User: How does a small protein grip a site that mixes a strand's backbone hydrogen-bonding groups, greasy side chains and polar loops? My target is a DUF4286 domain-containing protein from Sphingobacteriaceae, and the binder is a 65-residue minibinder.

Target sequence: MVLYNITAIIEKPINDEWLKWINEEFIPRAMSSGSFTSNRLLRVLESPNEGITYCLQFVSDNADNYRHFKESFEPDIIKDLTSQFANRFVSFNSLMEFVD

Starting binder: GIVVYRRRLELSPGFEVEINFAIEDPSDPADVAKAKKLLYALALNFPHLNQAEKERVKAWTATIQ

Co-folded model of the target and the binder:
Amino acid sequence: MVLYNITAIIEKPINDEWLKWINEEFIPRAMSSGSFTSNRLLRVLESPNEGITYCLQFVSDNADNYRHFKESFEPDIIKDLTSQFANRFVSFNSLMEFVD
Amino acid sequence: GIVVYRRRLELSPGFEVEINFAIEDPSDPADVAKAKKLLYALALNFPHLNQAEKERVKAWTATIQ
């Protein structure tokens, strides 16, 4: 079981628009791939920076399902997200494994 | 116009991450500087990185033009 974590930093003024896009575009498109069994969106509370930090997380049964998403679905979703919020958004994406 | 950046960076042996951002006009130094500001903030705010990994992100960010 693996966790795909997306840590994003956004400028405060775009918060409502970014959350709307995440909830209405990113999450539905990612879940429709069939690669993930669940998702959650978290805000980092003790961030020392001017922006807002979010973690968007997707759980997959295995690395192969994640890889299918990464190769077949994510490029267009990420392109649309980053183009929509140019100069106002960056993300750091990584794959993790549950160790319990 | 807008240029989308999708870069893979190895932060430590076997630990590769993907960094995503876009610059509205890469020929405009102000737009490049805005993107770098967010990328430096990313390095500082990512609690899962050790200090060496944070420095790697910062050093990589300095190379963007």
């Amino acid at each position: 079981m693996v966790l795909y974590n997306i840590t994003a930093i956004i400028e405060k003024p775009i918060n409502d628009e970014w959350l709307k896009w995440i909830n209405e575009e990113f999450i539905p498109r990612a879940m429709s791939s069939g690669s993930f069994t669940s998702n959650r969106l978290l805000r980092v509370l003790e961030s020392p920076n001017e922006g807002i930090t979010y973690c968007l997380q997707f759980v997959s049964d295995n690395a192969d399902n994640y890889r299918h998403f990464k190769e077949s679905f994510e490029p267009d979703i990420i392109k649309d997200l980053t183009s929509q919020f140019a100069n106002r958004f960056v993300s750091f994406n990584s794959l993790m494994e549950f160790v319990d | 116009g807008i240029v989308v950046y999708r870069r893979r960076l190895e932060l430590s042996p076997g630990f590769e991450v993907e960094i995503n951002f876009a610059i509205e006009d890469p020929s405009d130094p102000a737009d490049v500087a805005k993107a770098k500001k967010l990328l430096y903030a990313l390095a500082l705010n990512f609690p899962h990185l050790n200090q060496a990994e944070k420095e790697r992100v910062k050093a990589w960010t300095a190379t963007i033009q």

Expert: It has to cover the nonpolar surface while giving partners to the polar groups it takes away from water. In the starting model, the binder's second strand pairs with the target backbone at S91 and N93. Its first helix lies across target I9, V90 and F92 and reaches the loop around target N49. All structures here are predicted, and each change's effect is inferred from a computed assessment of the interface rather than measured.

User: What happens with H48Y, in the loop after the binder's first helix?

Expert: H48Y ranks about the same as the start. Histidine only grazes target M96, whereas tyrosine rests against it and hydrogen bonds to target N5 and S94. Elsewhere, binder N20 loses a hydrogen bond to target S91, and binder K37 its salt bridge to target E50. Gains and losses may cancel, and the start remains the best design so far.

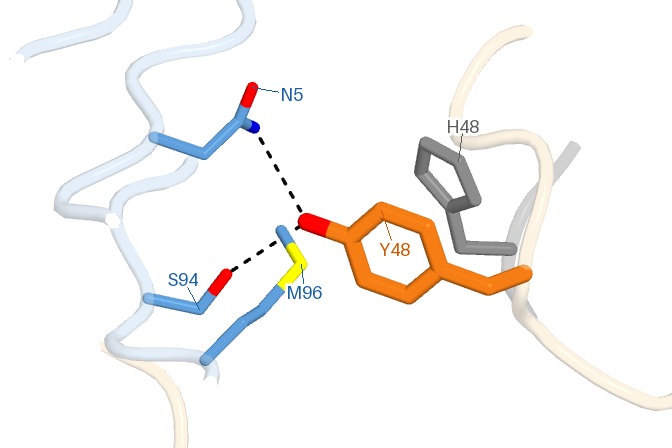
H48Y beside target N5, S94 and M96, with the old side chain gray, the new one orange and target residues blue. Here and below, any dashes link polar atoms that lie close in one sampled model; a bond that most other predictions lack is treated as absent in the text.

User: What about N45D, in the first helix?

Expert: N45D makes no real difference to the ranking and is not kept. Asparagine hydrogen bonds to target S47 and N49 and touches I9 and P48. Aspartate keeps those hydrogen-bonding partners and adds target T53, moving its close contacts to S47 and T53. This polar spot seems to accept a similarly sized side chain even with a negative charge.

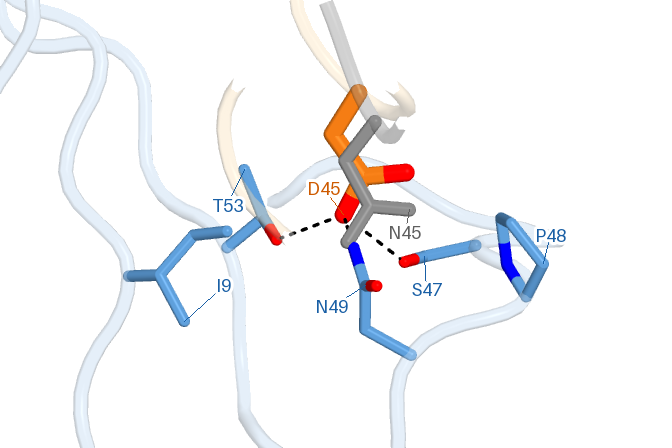
N45D with target I9, S47, P48, N49 and T53.

User: Back in the loop, how does H48M do?

Expert: H48M ranks level with the start, so histidine stays. The flexible, nonpolar methionine turns a glancing contact with target M96 into a fuller one. Together with the tyrosine result, this suggests that closer contact with M96 offers little.

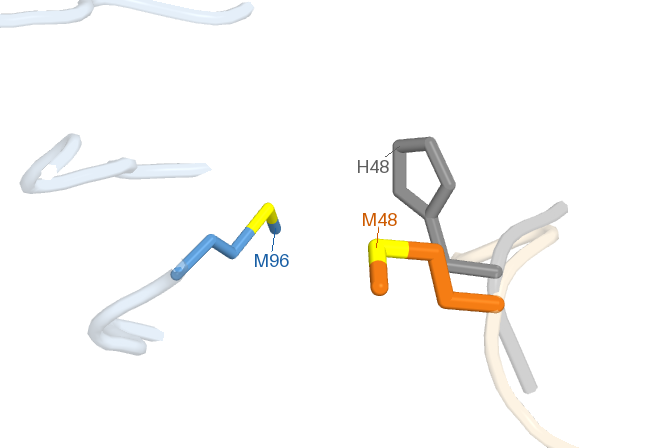
H48M next to target M96.

User: And I19T, on the binder's second strand?

Expert: I19T is expected neither to help nor to hurt, and is set aside. Isoleucine only brushes target S91 and F92, while threonine hydrogen bonds to the S91 backbone and meets F92. Binder N20 loses a hydrogen bond to that same serine, however, so the new bond may be just an exchange.

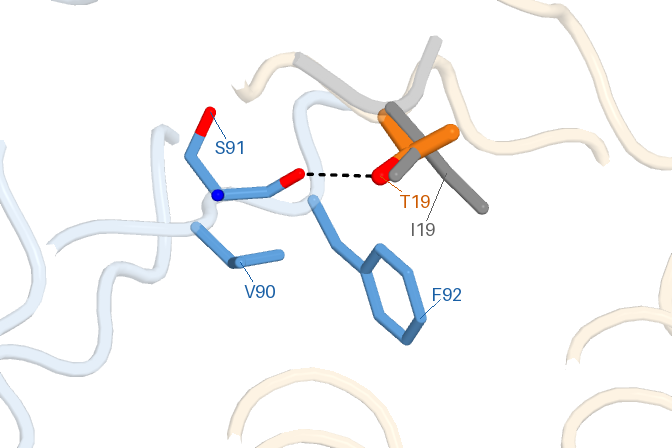
I19T with target V90, S91 and F92.

User: What does F46A do, just past the first helix?

Expert: F46A ranks far better and becomes the best design so far. Phenylalanine lies against target T7 and F92, while alanine touches only F92. Farther away, binder V4 now meets target T82, and binder E24 settles against target A86 and N87, although a few other contacts go. The ring may have been too bulky here, with a methyl group letting the whole binder seat differently.

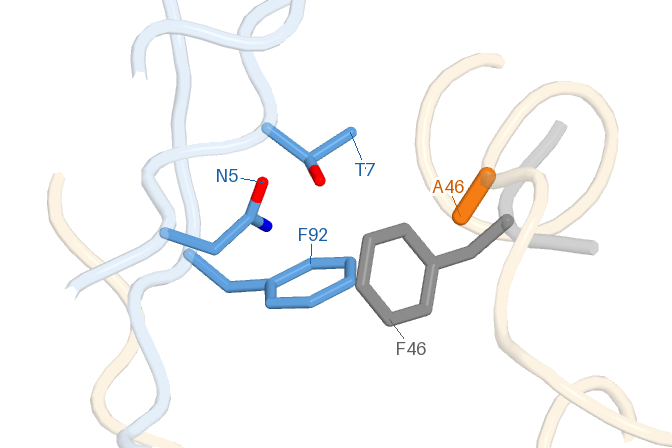
F46A with target N5, T7 and F92.

User: With A46 in place, what about P47Y next door?

Expert: The calculation strongly disfavors P47Y, so proline stays. Proline sits against target V44 and C55, whereas tyrosine keeps only C55, and binder A46 loses its contact with target F92. Proline's compact ring restricts the backbone, which may hold this loop in a shape that fits the target.

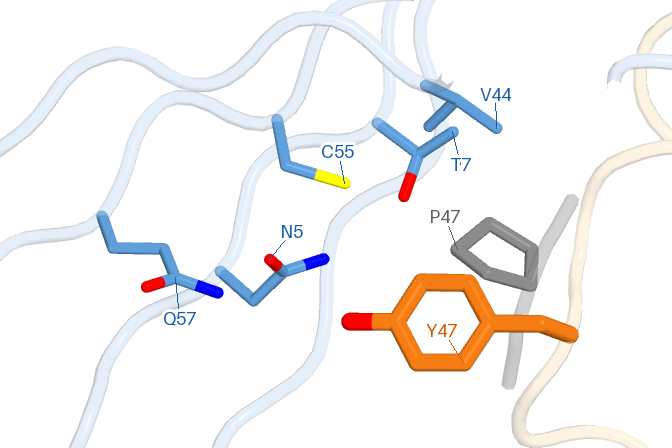
P47Y among target N5, T7, V44, C55 and Q57.

User: How does L44D fare in the first helix?

Expert: L44D is expected to help, and it joins F46A in the best design so far. Leucine hardly reaches target P48 and N49, but aspartate hydrogen bonds to N49. Binder A41 also comes against that residue, and binder N20 gains a hydrogen bond to target N93. A hydrogen-bond acceptor plausibly suits this polar target loop better than a greasy group with little to cover.

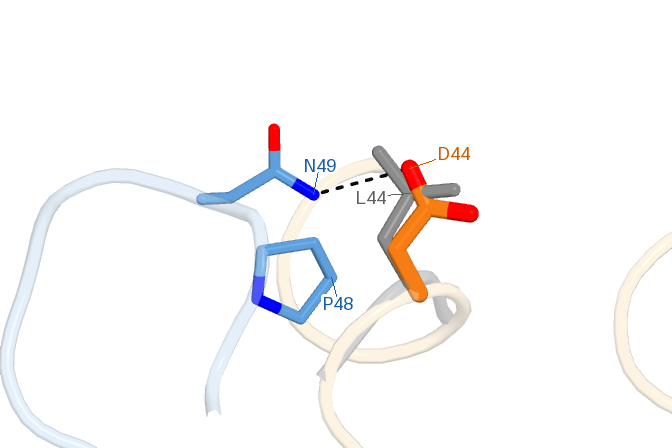
L44D beside target P48 and N49.

User: What about L39Y, earlier in that helix?

Expert: L39Y ranks worse than the best design so far and is dropped. Both side chains contact target V90, and tyrosine adds a hydrogen bond to the target S91 backbone. Yet binder I2 and V4 both leave target S83. Making room for the ring may shift the binder at a cost the new bond cannot repay.

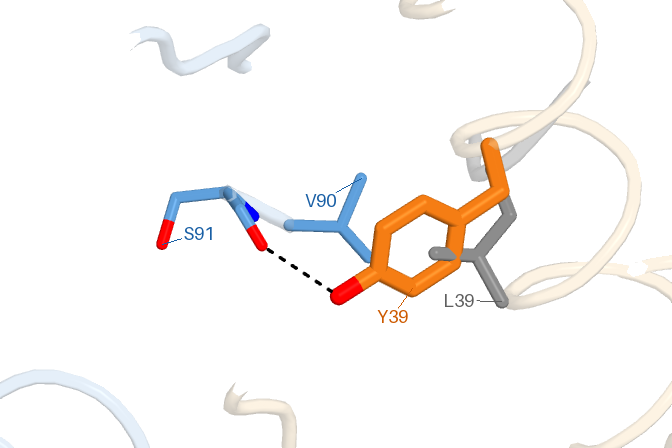
L39Y with target V90 and S91.

User: How does N45H compare?

Expert: N45H is expected to hurt, so asparagine stays. In the best design so far, it hydrogen bonds to target N49 and T53 and nestles against S47 and P48. Histidine keeps P48 but bonds to the target E46 backbone instead, and binder D44 loses its bond to target N49. The ring is probably too large for this polar network.

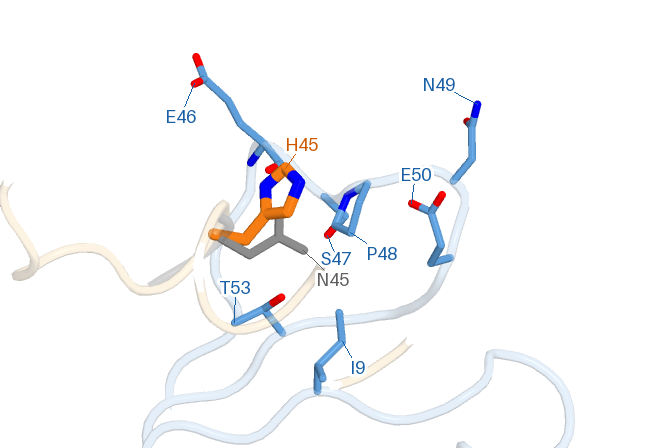
N45H with target I9, E46, S47, P48, N49, E50 and T53.

User: And D31Y, near the beginning of the helix?

Expert: D31Y leaves the ranking essentially unchanged and is not carried forward. Aspartate and tyrosine both touch target N87 and make a backbone hydrogen bond to it. A bond made through the backbone needs no particular side chain, which may explain the tolerance.

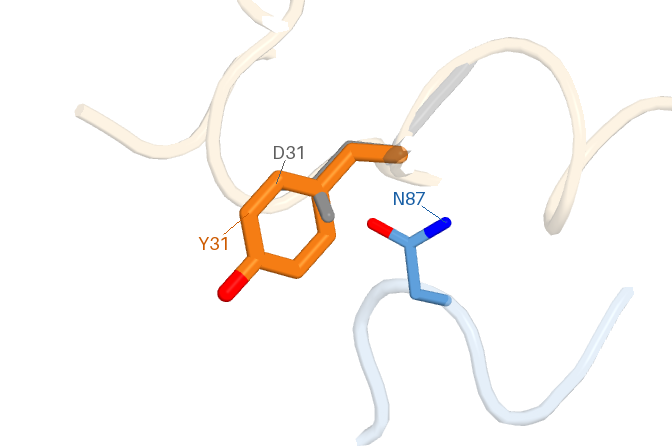
D31Y next to target N87.

User: What does N50S do, in the loop between the binder's helices?

Expert: The calculation is indifferent to N50S, and asparagine stays. Neither residue makes lasting contact with the target, so exchanging these small polar groups presumably leaves the interface alone.

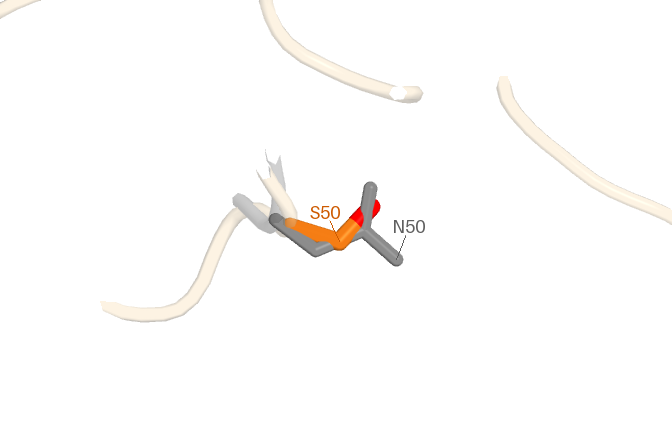
N50S, with no target residue near enough to be drawn.

User: What about E24A, just after the second strand?

Expert: E24A ranks far worse, so glutamate is retained. Glutamate lies along target A86 and N87, while alanine keeps only the backbone hydrogen bond to N87. Binder I2 and V4 also lose target S83. Since the glutamate has no modelled salt bridge to the target, its value may lie in the surface its longer side chain covers.

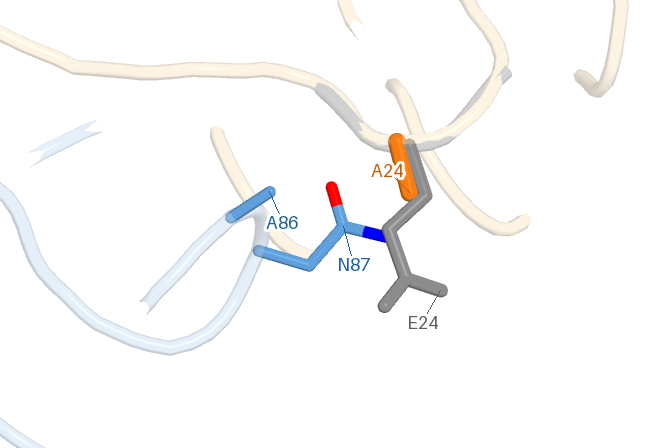
E24A beside target A86 and N87.

User: How does L38Y do, in the middle of the first helix?

Expert: L38Y is expected to hurt a great deal and is not kept. Leucine fits among target I9, R88, F89 and V90. Tyrosine keeps I9 and V90 and hydrogen bonds to target E11, but gives up R88 and F89. Leucine's branched shape seems to suit this spot better than a long, flat ring with a polar tip.

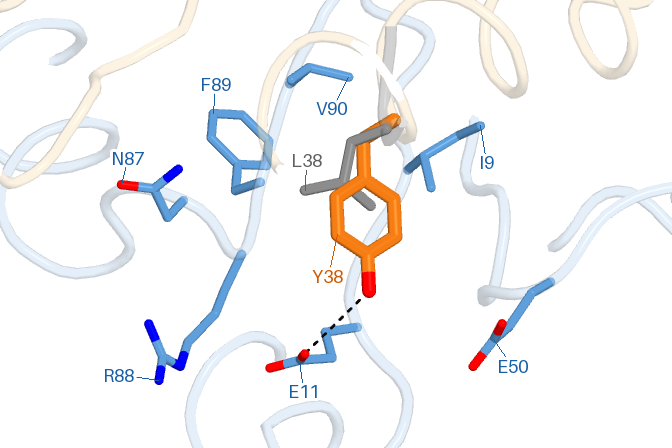
L38Y among target I9, E11, E50, N87, R88, F89 and V90.

User: And A22L, on the second strand?

Expert: A22L is heavily disfavored by the calculation, so alanine stays. Alanine tucks against target T82 and A86 while its backbone pairs with that of target N87. With leucine, the prediction cannot place the binder reliably, so there are no new contacts to interpret. Crowding is a reasonable guess.

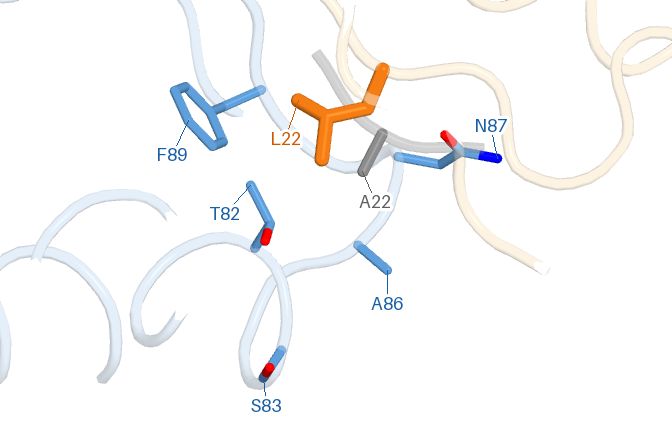
A22L with target T82, S83, A86, N87 and F89.

User: What happens with A46Q?

Expert: A46Q ranks far below the best design so far and is dropped. Alanine touches only target F92, whereas glutamine also reaches target T7, as phenylalanine did. Binder N20 loses hydrogen bonds to target S91 and N93. Both an aromatic and a polar side chain fare much worse than alanine, which points to size as the likely problem.

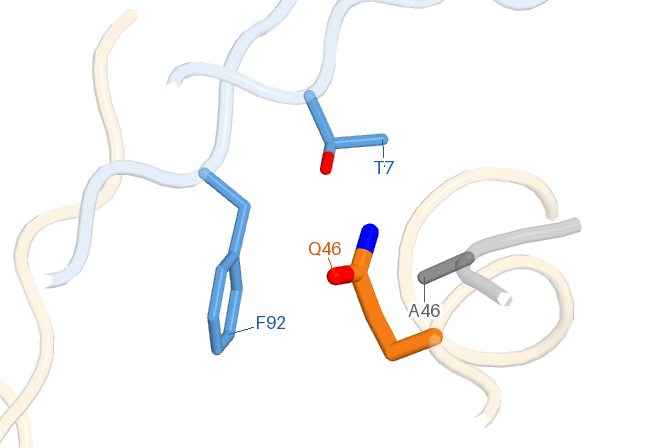
A46Q beside target T7 and F92.

User: What about V57F, in the binder's second helix?

Expert: V57F is favored by the calculation and joins F46A and L44D in the best design so far. Valine has no consistent contact with the target, but phenylalanine reaches target F92, and binder V4 regains target T82. The larger ring appears to span a gap, adding nonpolar cover to an aromatic residue already in the interface.

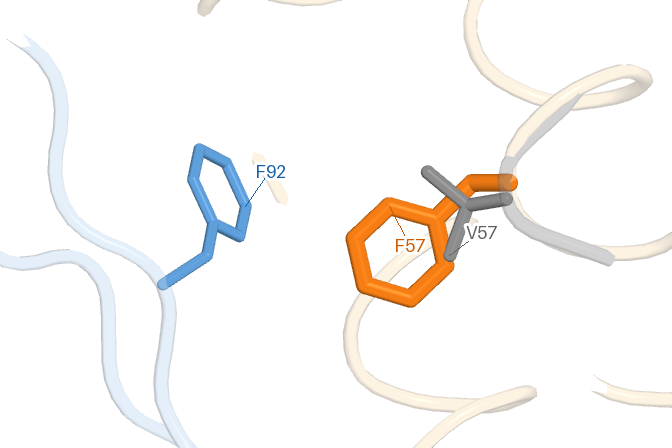
V57F next to target F92.

User: On that design, how does N45S do?

Expert: N45S ranks about equal, so asparagine stays. Of asparagine's contacts with target S47, P48, N49 and T53, serine keeps only T53, still with a hydrogen bond. Binder D44 loses its bond to target N49, but binder A41 gains a backbone bond to that residue, which may compensate.

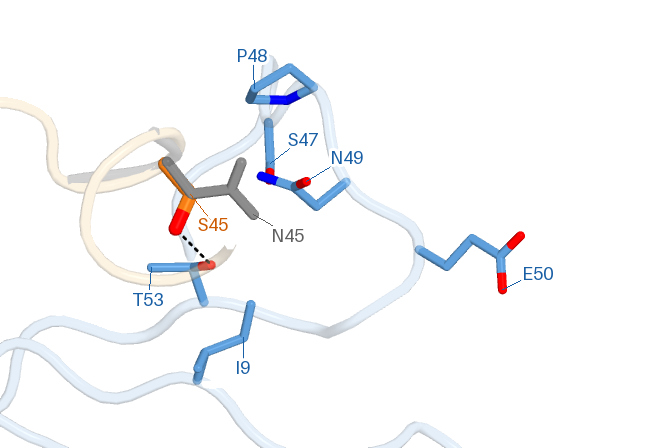
N45S with target I9, S47, P48, N49, E50 and T53.

User: And A41H, a helical turn away?

Expert: A41H is neither favored nor disfavored, and is not adopted. Histidine leans on target N49 just as alanine does. There seems to be room for the ring, but it finds no new partner.

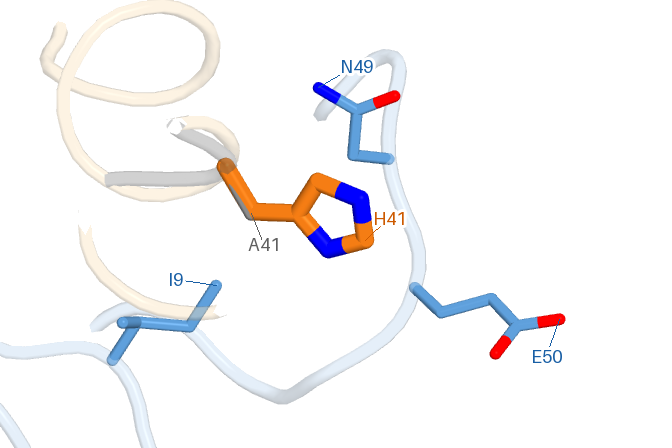
A41H with target I9, N49 and E50.

User: What does A22I do?

Expert: A22I ranks far worse, and alanine is retained. Isoleucine touches target T82, A86 and N87, but alanine's backbone pairing with N87 is gone. Binder I2, V4 and R6 also lose contacts with target A86, S83 and I78, respectively. Taken with the leucine result, this suggests that bulk here pries the strand away from the target.

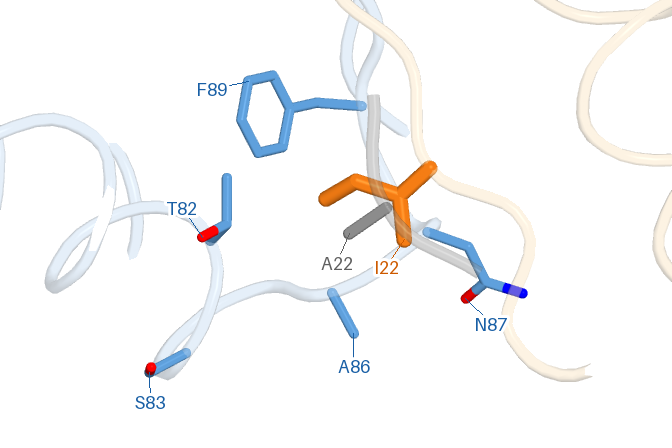
A22I with target T82, S83, A86, N87 and F89.

User: Which design is best overall?

Expert: The one combining F46A, L44D and V57F. It ranks far better than the start, and its interface is predicted with confidence.

Its sequence: GIVVYRRRLELSPGFEVEINFAIEDPSDPADVAKAKKLLYALADNAPHLNQAEKERFKAWTATIQ

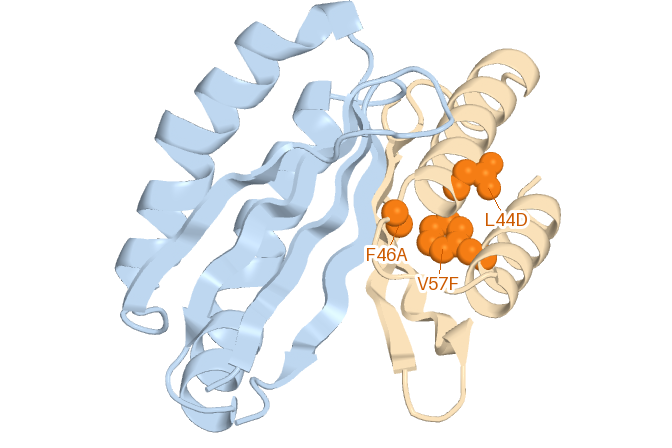
The whole final complex, with the target pale blue, the binder pale orange and side chains that differ from the start as orange spheres.

User: So what does this target want from a binder?

Expert: The predictions favor a paired strand beside a closely fitted nonpolar patch. Binder E18, N20 and A22 pair through their backbones with target N93, S91 and N87. Binder L38 and L42 cover target I9 and V90, while binder V17, L42, A46, L49 and F57 surround target F92. Of these, binder positions 17, 18, 20, 42 and 49 are never varied, so their roles rest on modelled contacts alone.

On the binder, the calculation prefers alanine at 22 and 46, leucine at 38 and 39, glutamate at 24, proline at 47 and an aromatic ring at 57. Facing the loop around target N49, it favors aspartate over leucine at 44 and a small polar residue at 45, where aspartate and serine each rank about level with asparagine. The changes tried at 19, 31, 41, 48 and 50 matter little.

The predictions argue against bulk at 22 and 46, tyrosine at 38, 39 or 47, histidine at 45 and trimming 24 to alanine. An extra hydrogen bond is not by itself a reason to expect tighter binding. What they favor is a side chain sized to its space, adding contact while the strand pairing and nonpolar fit stay intact.